# Reading a nanobody interface, edit by edit

The starting design is a nanobody (VHH) that sits against strands and loops of its target, a PPOX class F420-dependent oxidoreductase from Actinomycetes.

Target: MTATTDEELERLGAATYVSLTTFRRDGRAVATPVWASREADALWVWTEAGSGKVKRLHHDSRVLLAPCDARGRLQGAHVEGTARVSSAPEDLERVTRLHAAKYRLAFHAWRTLGRLVRGLPEYVAVEITLP

Starting nanobody: EVQLVESGGGLVQPGRSLTLSCAASGFDGGPYQTTWYRQAPGKQRELVAFILATYTRYADSVKGRFTISRDNAKNSIYLQMNSLRPEDTALYYCAARDVWEDNPSDDVEYWGQGTQVTVSS

Here is the predicted structure of the unmutated complex.
């Protein structure tokens, strides 16, 4: 891992929100703000299995990442990454542990709200590595 | 409302260069993906290059020859086309769209009228 890659992972892992850009088959970009947590050489995202971003990642694993606010307003430059979607129990345990540590009460409140209001949607882990 | 006007097309010899301009107005926040497309007669429209904030991406057929850039002060997007080939002959369009997933404008893409580029010996 290069020093520049380490610096970008640190910058993104320190941001409360990261703009995650995925691509349609026709090249059109779609951005949404997500929580992201760094562990070692990767960023980890926890998102609904049925989401548009997960559907897009199945045919194009390239992504753009940039720090942003909760409304998606960019707060820094984009970097490219490669995403791996996983429903493996160990990856889900990892991302939820990382998010619990980083987002603390907000993470637990979100999970509780999901159980009470939205049903129990299926989630996946997304591991994002930088070049 | 977003309005796009292309200019800079023309007839040029192979190996020469052109710069296309896309003058934009009416942008109102959020990042826009601004894309140059082209459509040759009888072919489907294809993506040539796009810019999103400072990130750029190119079709393989033009990589290394074309450069997309933005001048935010002038609200203009440029496509520098070098080493032009006859297969670059097409009507070139500038298009812009809001990239936010939750924005209803995700279904809306603003288009210019197009500018013709003809590369012929």
């Amino acid at each position: 891992m290069t020093a520049t890659t380490d610096e970008e992972l640190e910058r993104l892992g320190a941001a409360t929100y990261v703009s995650l850009t995925t691509f349609r088959r026709d090249g059109r970009a779609v951005a949404t703000p997500v929580w992201a947590s760094r562990e070692a050489d990767a960023l980890w995202v926890w998102t609904e299995a049925g989401s548009g971003k997960v559907k897009r990642l199945h045919h194009d694993s390239r992504v753009l990442l940039a720090p942003c606010d909760a409304r998606g307003r960019l707060q820094g430059a984009h970097v490219e990454g490669t995403a791996r979607v996983s429903s493996a129990p160990e990856d889900l345990e990892r991302v939820t542990r990382l998010h619990a540590a980083k987002y603390r009460l907000a993470f637990h409140a979100w999970r509780t709200l999901g159980r009470l209001v939205r049903g129990l949607p299926e989630y996946v882990a997304v591991e994002i590595t930088l070049p | 409302e977003v309005q796009l006007v292309e200019s800079g097309g023309g007839l040029v010899q192979p190996g020469r260069s052109l710069t296309l301009s896309c003058a934009a107005s009416g942008f109102d926040g959020g990042p826009y993906q601004t894309t140059w497309y082209r459509q040759a007669p009888g072919k489907q429209r294809e993506l040539v290059a796009f810019i999103l904030a400072t990130y750029t991406r190119y079709a393989d057929s033009v990589k290394g020859r074309f450069t997309i850039s933005r001048d935010n002060a002038k609200n203009s997007i440029y496509l520098q086309m070098n080493s032009l080939r006859p297969e670059d002959t097409a009507l070139y369009y500038c298009a812009a769209r809001d990239v936010w997933e939750d924005n209803p404008s995700d279904d809306v893409e603003y288009w210019g009228q197009g500018t013709q580029v003809t590369v012929s010996s």

All structures and outcomes here are computed, with no experiment behind them. Numbering runs sequentially along each chain rather than following an antibody scheme.

In the binder's CDR1, Gln33 hydrogen-bonds to the backbone of target Gly27 and Ala29. In CDR2, Phe50 rests on target Phe23, while Tyr55 lies against target Leu64 and hydrogen-bonds to Glu80. In CDR3, Val99 and Glu101 pair their backbones with target Ala31. Binder Glu101, Asp106 and Glu109 form salt bridges with target Arg56, Arg24 and Arg28, respectively.

Each variant edits the binder and is compared with the baseline, the best design so far.

## p.Pro31Trp

What does a large aromatic do in CDR1? The variant ranks lower. Proline only grazes target Leu74, whereas tryptophan lies against Ala31, Leu74 and His78, and CDR2 gains contacts too. These additions do not explain the drop.

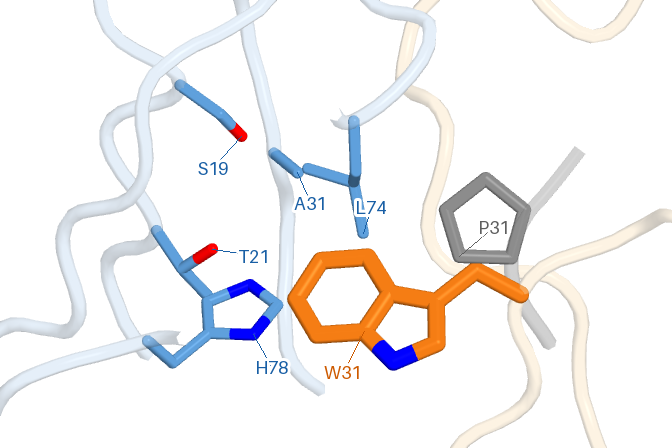
The p.Pro31Trp edit, old side chain gray and new orange, with target Ala31, Leu74 and His78 in blue. Each close-up shows one of several predicted models, with close polar atoms joined by dashes; only those that persist from model to model count as bonds in the text.

## p.Gln33Ile, p.Arg57Lys, p.Glu101Arg

What if every CDR changes at once? This ranks far worse, with no reliable pose. Isoleucine cannot make glutamine's side-chain hydrogen bonds, and binder Arg101 puts a positive charge where glutamate paired with target Arg56. Either could matter, but neither is isolated.

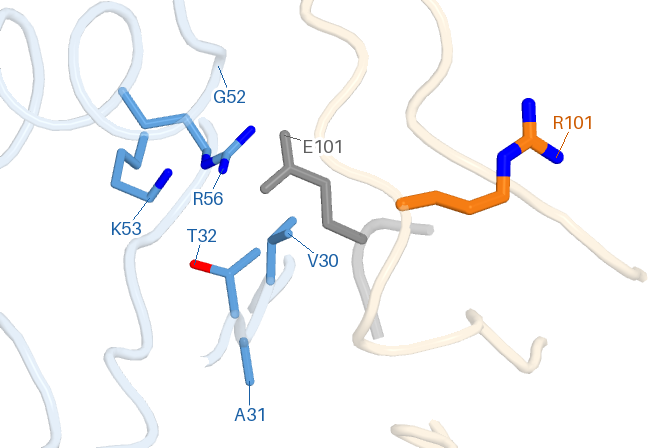
The p.Glu101Arg edit with target Val30, Thr32 and Arg56.

## p.Gly30Asp, p.Pro31Asp, p.Leu52Ile

How do two aspartates and an isoleucine fare? Together they are predicted to improve binding, and all enter the baseline. A faint contact with target Leu74 passes from binder position 31 to 30, while Ile52, like leucine, skims target Ala29, Leu64 and His78. Such small shifts reveal no cause.

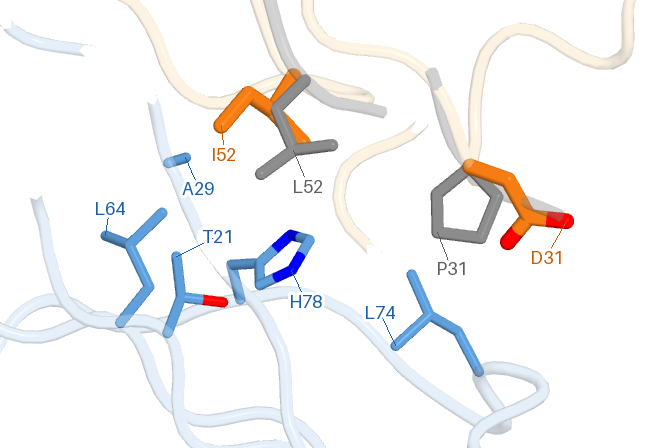
The p.Leu52Ile and p.Pro31Asp edits with target Ala29, Leu64, Leu74 and His78.

## p.Tyr55Phe

Does this tyrosine's hydroxyl matter? Removing it is expected to hurt. The ring still meets target Leu64 and Glu80 and adds Phe23. The hydroxyl may suit Glu80, its hydrogen-bond partner in the starting design, although the current baseline does not show that bond.

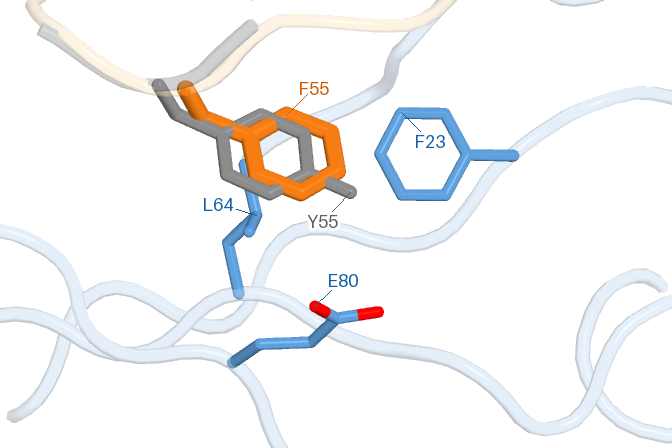
The p.Tyr55Phe edit with target Phe23, Leu64 and Glu80.

## p.Glu109Trp

Can an aromatic stand in for an acid? The swap is predicted to impair binding. Tryptophan leans on target Arg28 where glutamate formed a salt bridge, suggesting that this arginine is better met by an opposite charge.

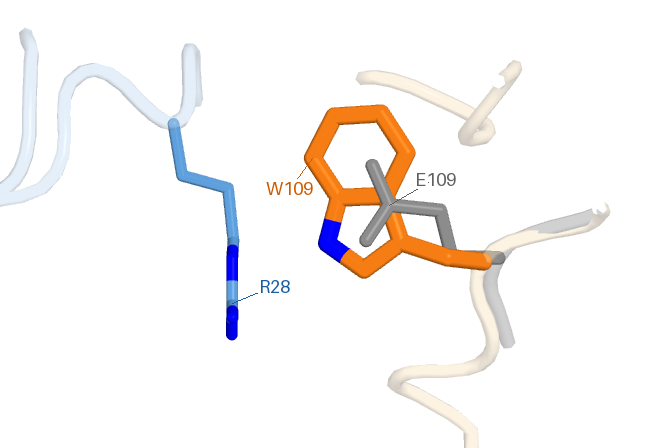
The p.Glu109Trp edit with target Arg28.

## p.Tyr55Asn

What about a small polar residue at 55? The variant ranks far lower and cannot be placed with confidence. Tyrosine's ring covers target Leu64 and Glu80, and asparagine probably lacks the reach and surface to replace it.

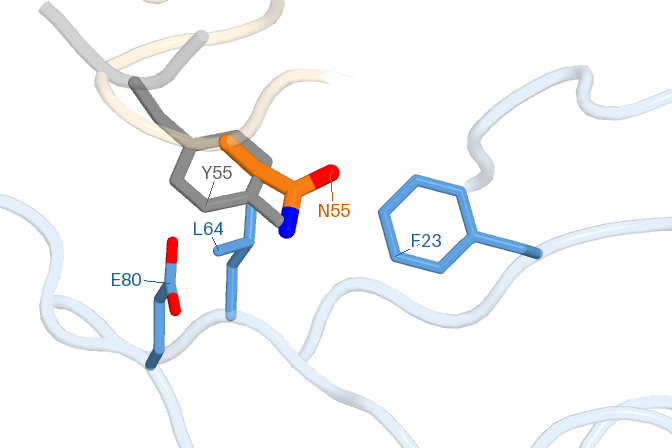
The p.Tyr55Asn edit with target Phe23, Leu64 and Glu80.

## p.Ile52Glu

How does position 52 take a charge? This variant is predicted to bind much more weakly, and its pose is uncertain. Isoleucine brushes target Ala29, Leu64 and His78, a largely nonpolar patch where a carboxylate might shed water without compensation.

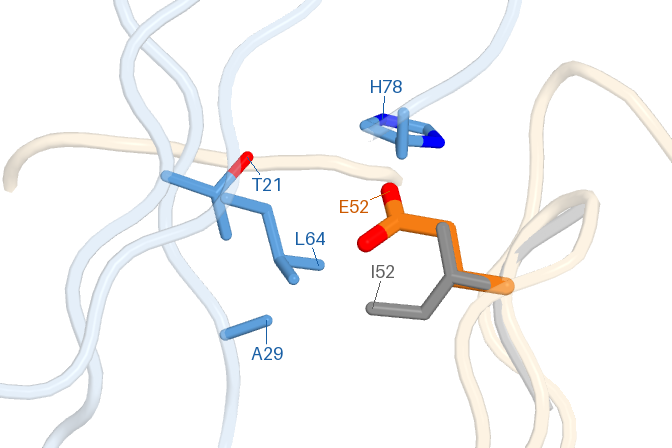
The p.Ile52Glu variant laid onto the baseline pose, with target Ala29, Leu64 and His78.

## p.Asp31Asn

What happens when an acid becomes an amide? The variant ranks far higher and becomes the baseline. Aspartate has no lasting contact, while asparagine lightly touches target Gly72 and Leu74. Their sizes are similar, so the gain plausibly comes from removing the charge or adding a hydrogen-bond donor.

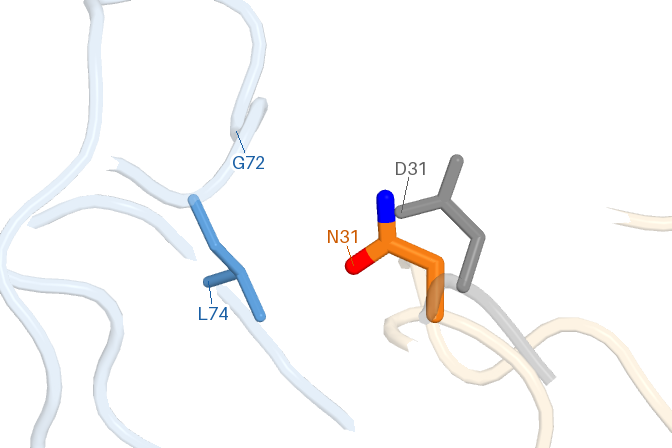
The p.Asp31Asn edit with target Gly72 and Leu74.

## p.Phe50Trp

Does a larger ring suit position 50? It ranks far worse. Both rings rest on target Phe23, while binder Tyr55 gains contacts with target His78 and Val79. The extra bulk may shift CDR2, but the contacts alone do not account for the loss.

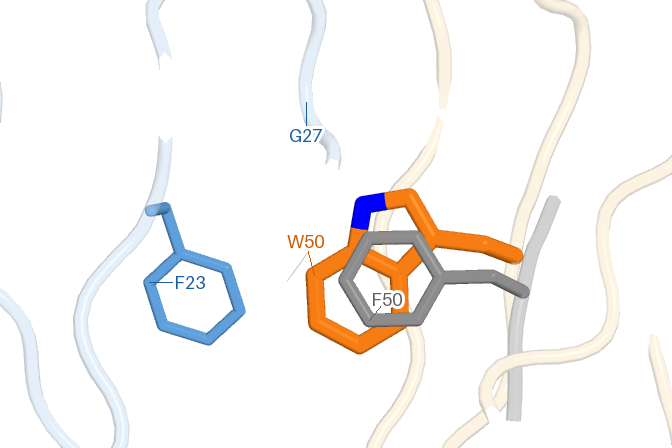
The p.Phe50Trp edit with target Phe23 and Gly27.

## p.Arg97His, p.Val99Ala, p.Trp100Phe

What do smaller side chains do in CDR3? They are expected to hurt greatly, and no dependable pose emerges. In the baseline, these positions cover target Arg28, Ala29, Ala31 to Pro33, Arg71 and Gly72. Shrinking them together may remove too much packing.

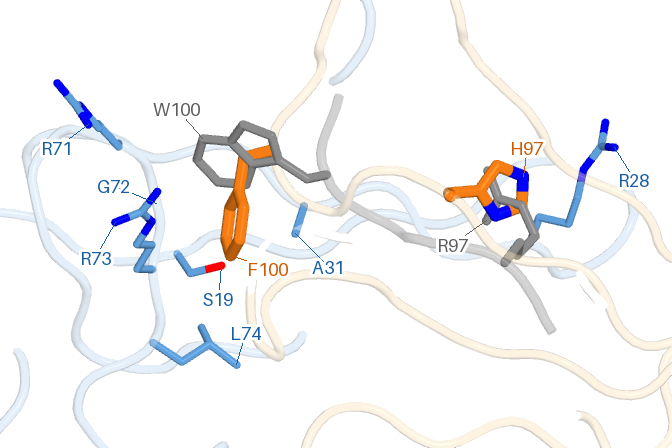
The p.Trp100Phe and p.Arg97His edits with target Arg28, Ala31, Arg71 and Gly72.

## p.Gln33Arg, p.Arg97Trp, p.Val99Leu

And larger side chains along the target strand? The variant ranks far lower, without a settled pose. The original residues all hydrogen-bond to the target backbone between Gly27 and Ala31. Added bulk could disturb that fit, though no single edit can be blamed.

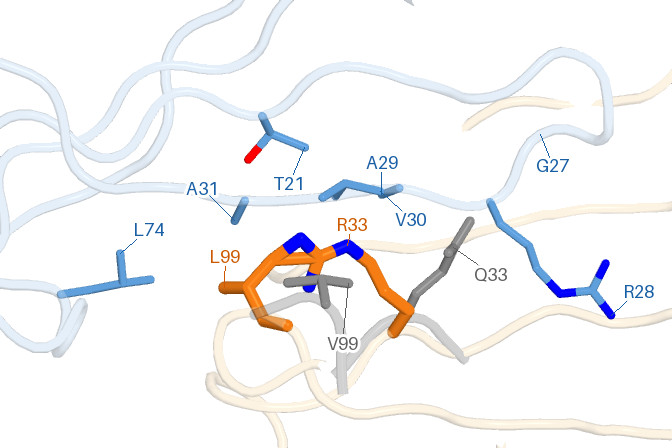
The p.Gln33Arg and p.Val99Leu edits laid onto the baseline pose, with target Gly27 to Ala31.

## p.Asn31Met

Would a hydrophobic residue suit the neighboring target Leu74? Methionine is predicted to impair binding severely, leaving the pose unresolved. Asparagine sits lightly by target Gly72 and Leu74. Given tryptophan's earlier result, this site seems to prefer something compact.

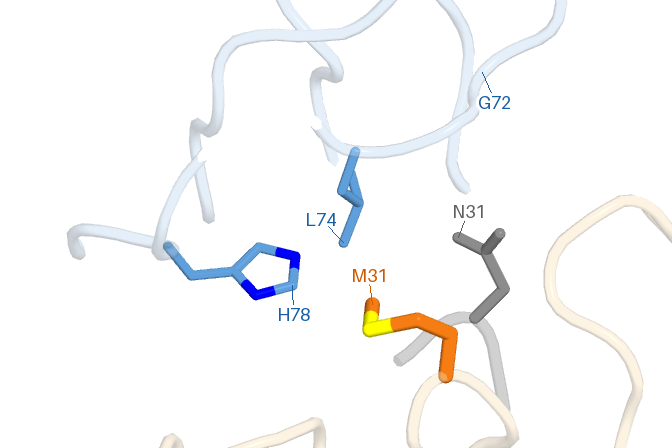
The p.Asn31Met variant laid onto the baseline pose, with target Gly72, Leu74 and His78.

## p.Asn31Val, p.Ile52Leu, p.Tyr55Asn

What if leucine returns alongside two other edits? The combination ranks far worse and has no trustworthy pose. It removes the amide near target Gly72 and the ring on Phe23, Leu64 and Glu80. Since p.Tyr55Asn alone had a similar effect earlier, it may suffice here.

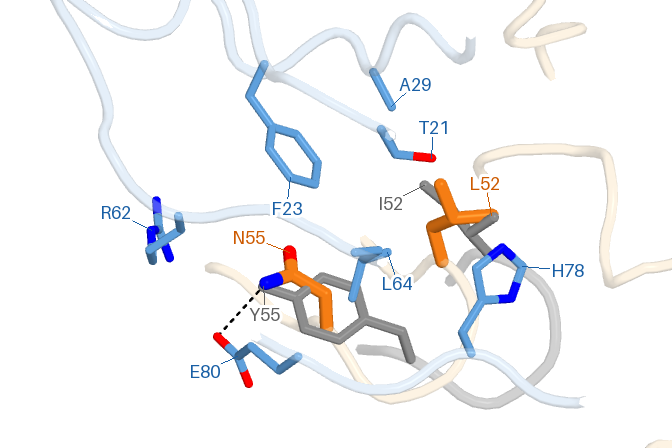
The p.Tyr55Asn and p.Ile52Leu edits with target Phe23, Leu64, His78 and Glu80.

## p.Gln33His, p.Arg57Ser, p.Val99Glu

How does a different polar pattern fare? It is predicted to bind far more weakly, with no clear placement. In the baseline, binder Gln33 and Val99 sit on target Ala29, and binder Arg57 forms a salt bridge with target Asp60. All could be disrupted, and their effects cannot be separated.

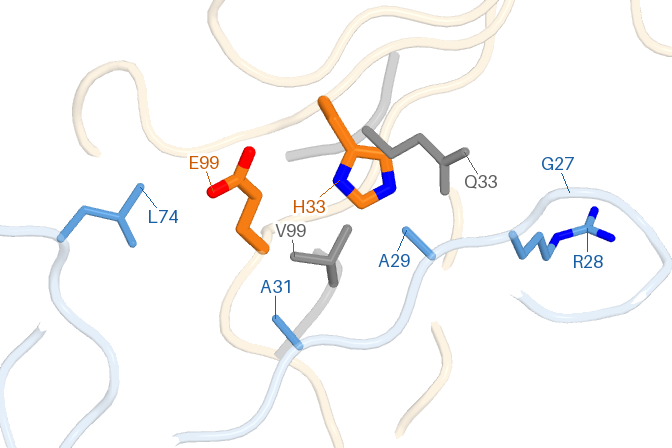
The p.Gln33His and p.Val99Glu edits laid onto the baseline pose, with target Gly27, Ala29 and Ala31.

## p.Phe50Ser

Is a small residue preferable at 50? Serine ranks lower. It loses touch with target Phe23, and binder Tyr55 and Arg57 lose packing, despite new contacts from binder positions 52 to 54. With tryptophan also disfavored, phenylalanine appears to fit best in size.

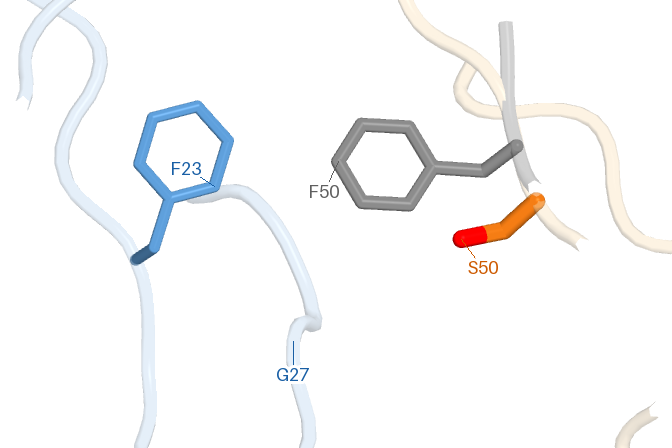
The p.Phe50Ser edit with target Phe23 and Gly27.

## p.Arg57Tyr

What follows from making position 57 neutral? The edit is expected to hurt. Arginine sits near the like charge of target Arg62, but also lies against it and Phe23 and pairs with Asp60. Tyrosine merely grazes Arg62. The lost interactions apparently outweigh any eased repulsion and binder Tyr55's added contacts.

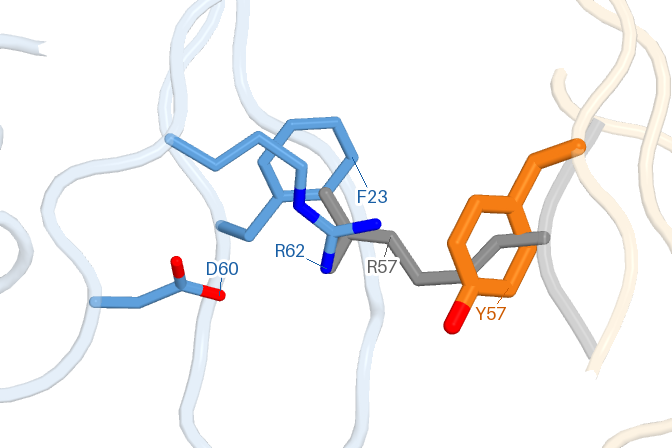
The p.Arg57Tyr edit with target Phe23, Asp60 and Arg62.

## p.Trp100Asn

What does a small amide do at 100? The variant ranks higher and is kept. Tryptophan's broad contact with target Ala31 to Pro33, Arg71 and Gly72 gives way to a hydrogen bond with the Arg71 backbone. Binder Val99 also loses packing on target Ala31, and binder Glu101 loses its salt bridge. The new bond may compensate, though that is only a partial explanation.

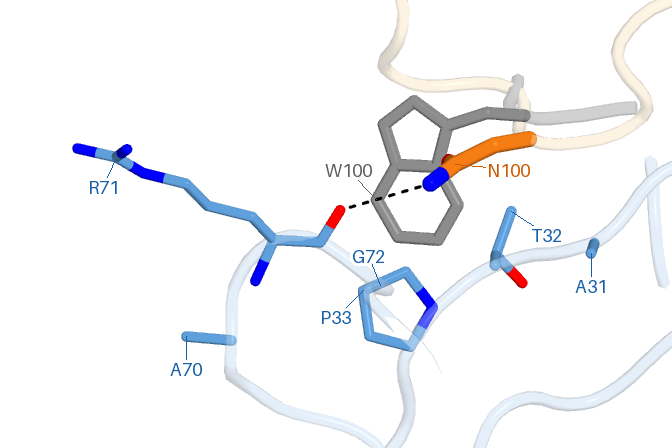
The p.Trp100Asn edit with target Ala31, Pro33, Arg71 and Gly72.

## The resulting design

The best design overall carries p.Gly30Asp, p.Pro31Asn, p.Leu52Ile and p.Trp100Asn. It ranks far higher than the start, and its interface is predicted with confidence.

Final nanobody: EVQLVESGGGLVQPGRSLTLSCAASGFDGDNYQTTWYRQAPGKQRELVAFIIATYTRYADSVKGRFTISRDNAKNSIYLQMNSLRPEDTALYYCAARDVNEDNPSDDVEYWGQGTQVTVSS

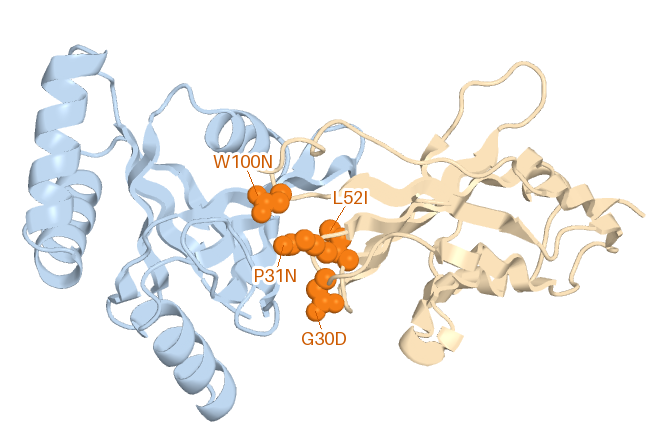
The final complex, target pale blue and binder pale orange, with side chains that differ from the start as orange spheres.

## What this target wants

The predictions favor a binder that hydrogen-bonds to the target's backbone. Binder Gln33, Arg97, Val99 and Glu101 do so along target Gly27 to Ala31, although they were only ever edited in combinations. Small neutral amides are favored beside the target's loop: in the final model, binder Asn31 bonds to target Gly72 and rests on Leu74, while binder Asn100 bonds to target Arg71.

Around target Phe23 and Leu64, the predictions favor binder phenylalanine at 50, an aliphatic residue at 52 and tyrosine at 55. They also favor keeping binder Arg57 opposite target Asp60, and binder Glu109 opposite target Arg28.

They disfavor long or bulky hydrophobic residues at binder position 31, resizing 50, an acid at 52, removing the ring or hydroxyl at 55, and trading the charges at 57 or 109 for aromatics. Extra contact alone is a poor guide, since tryptophan ranks below a smaller residue at 31, 50, 100 and 109.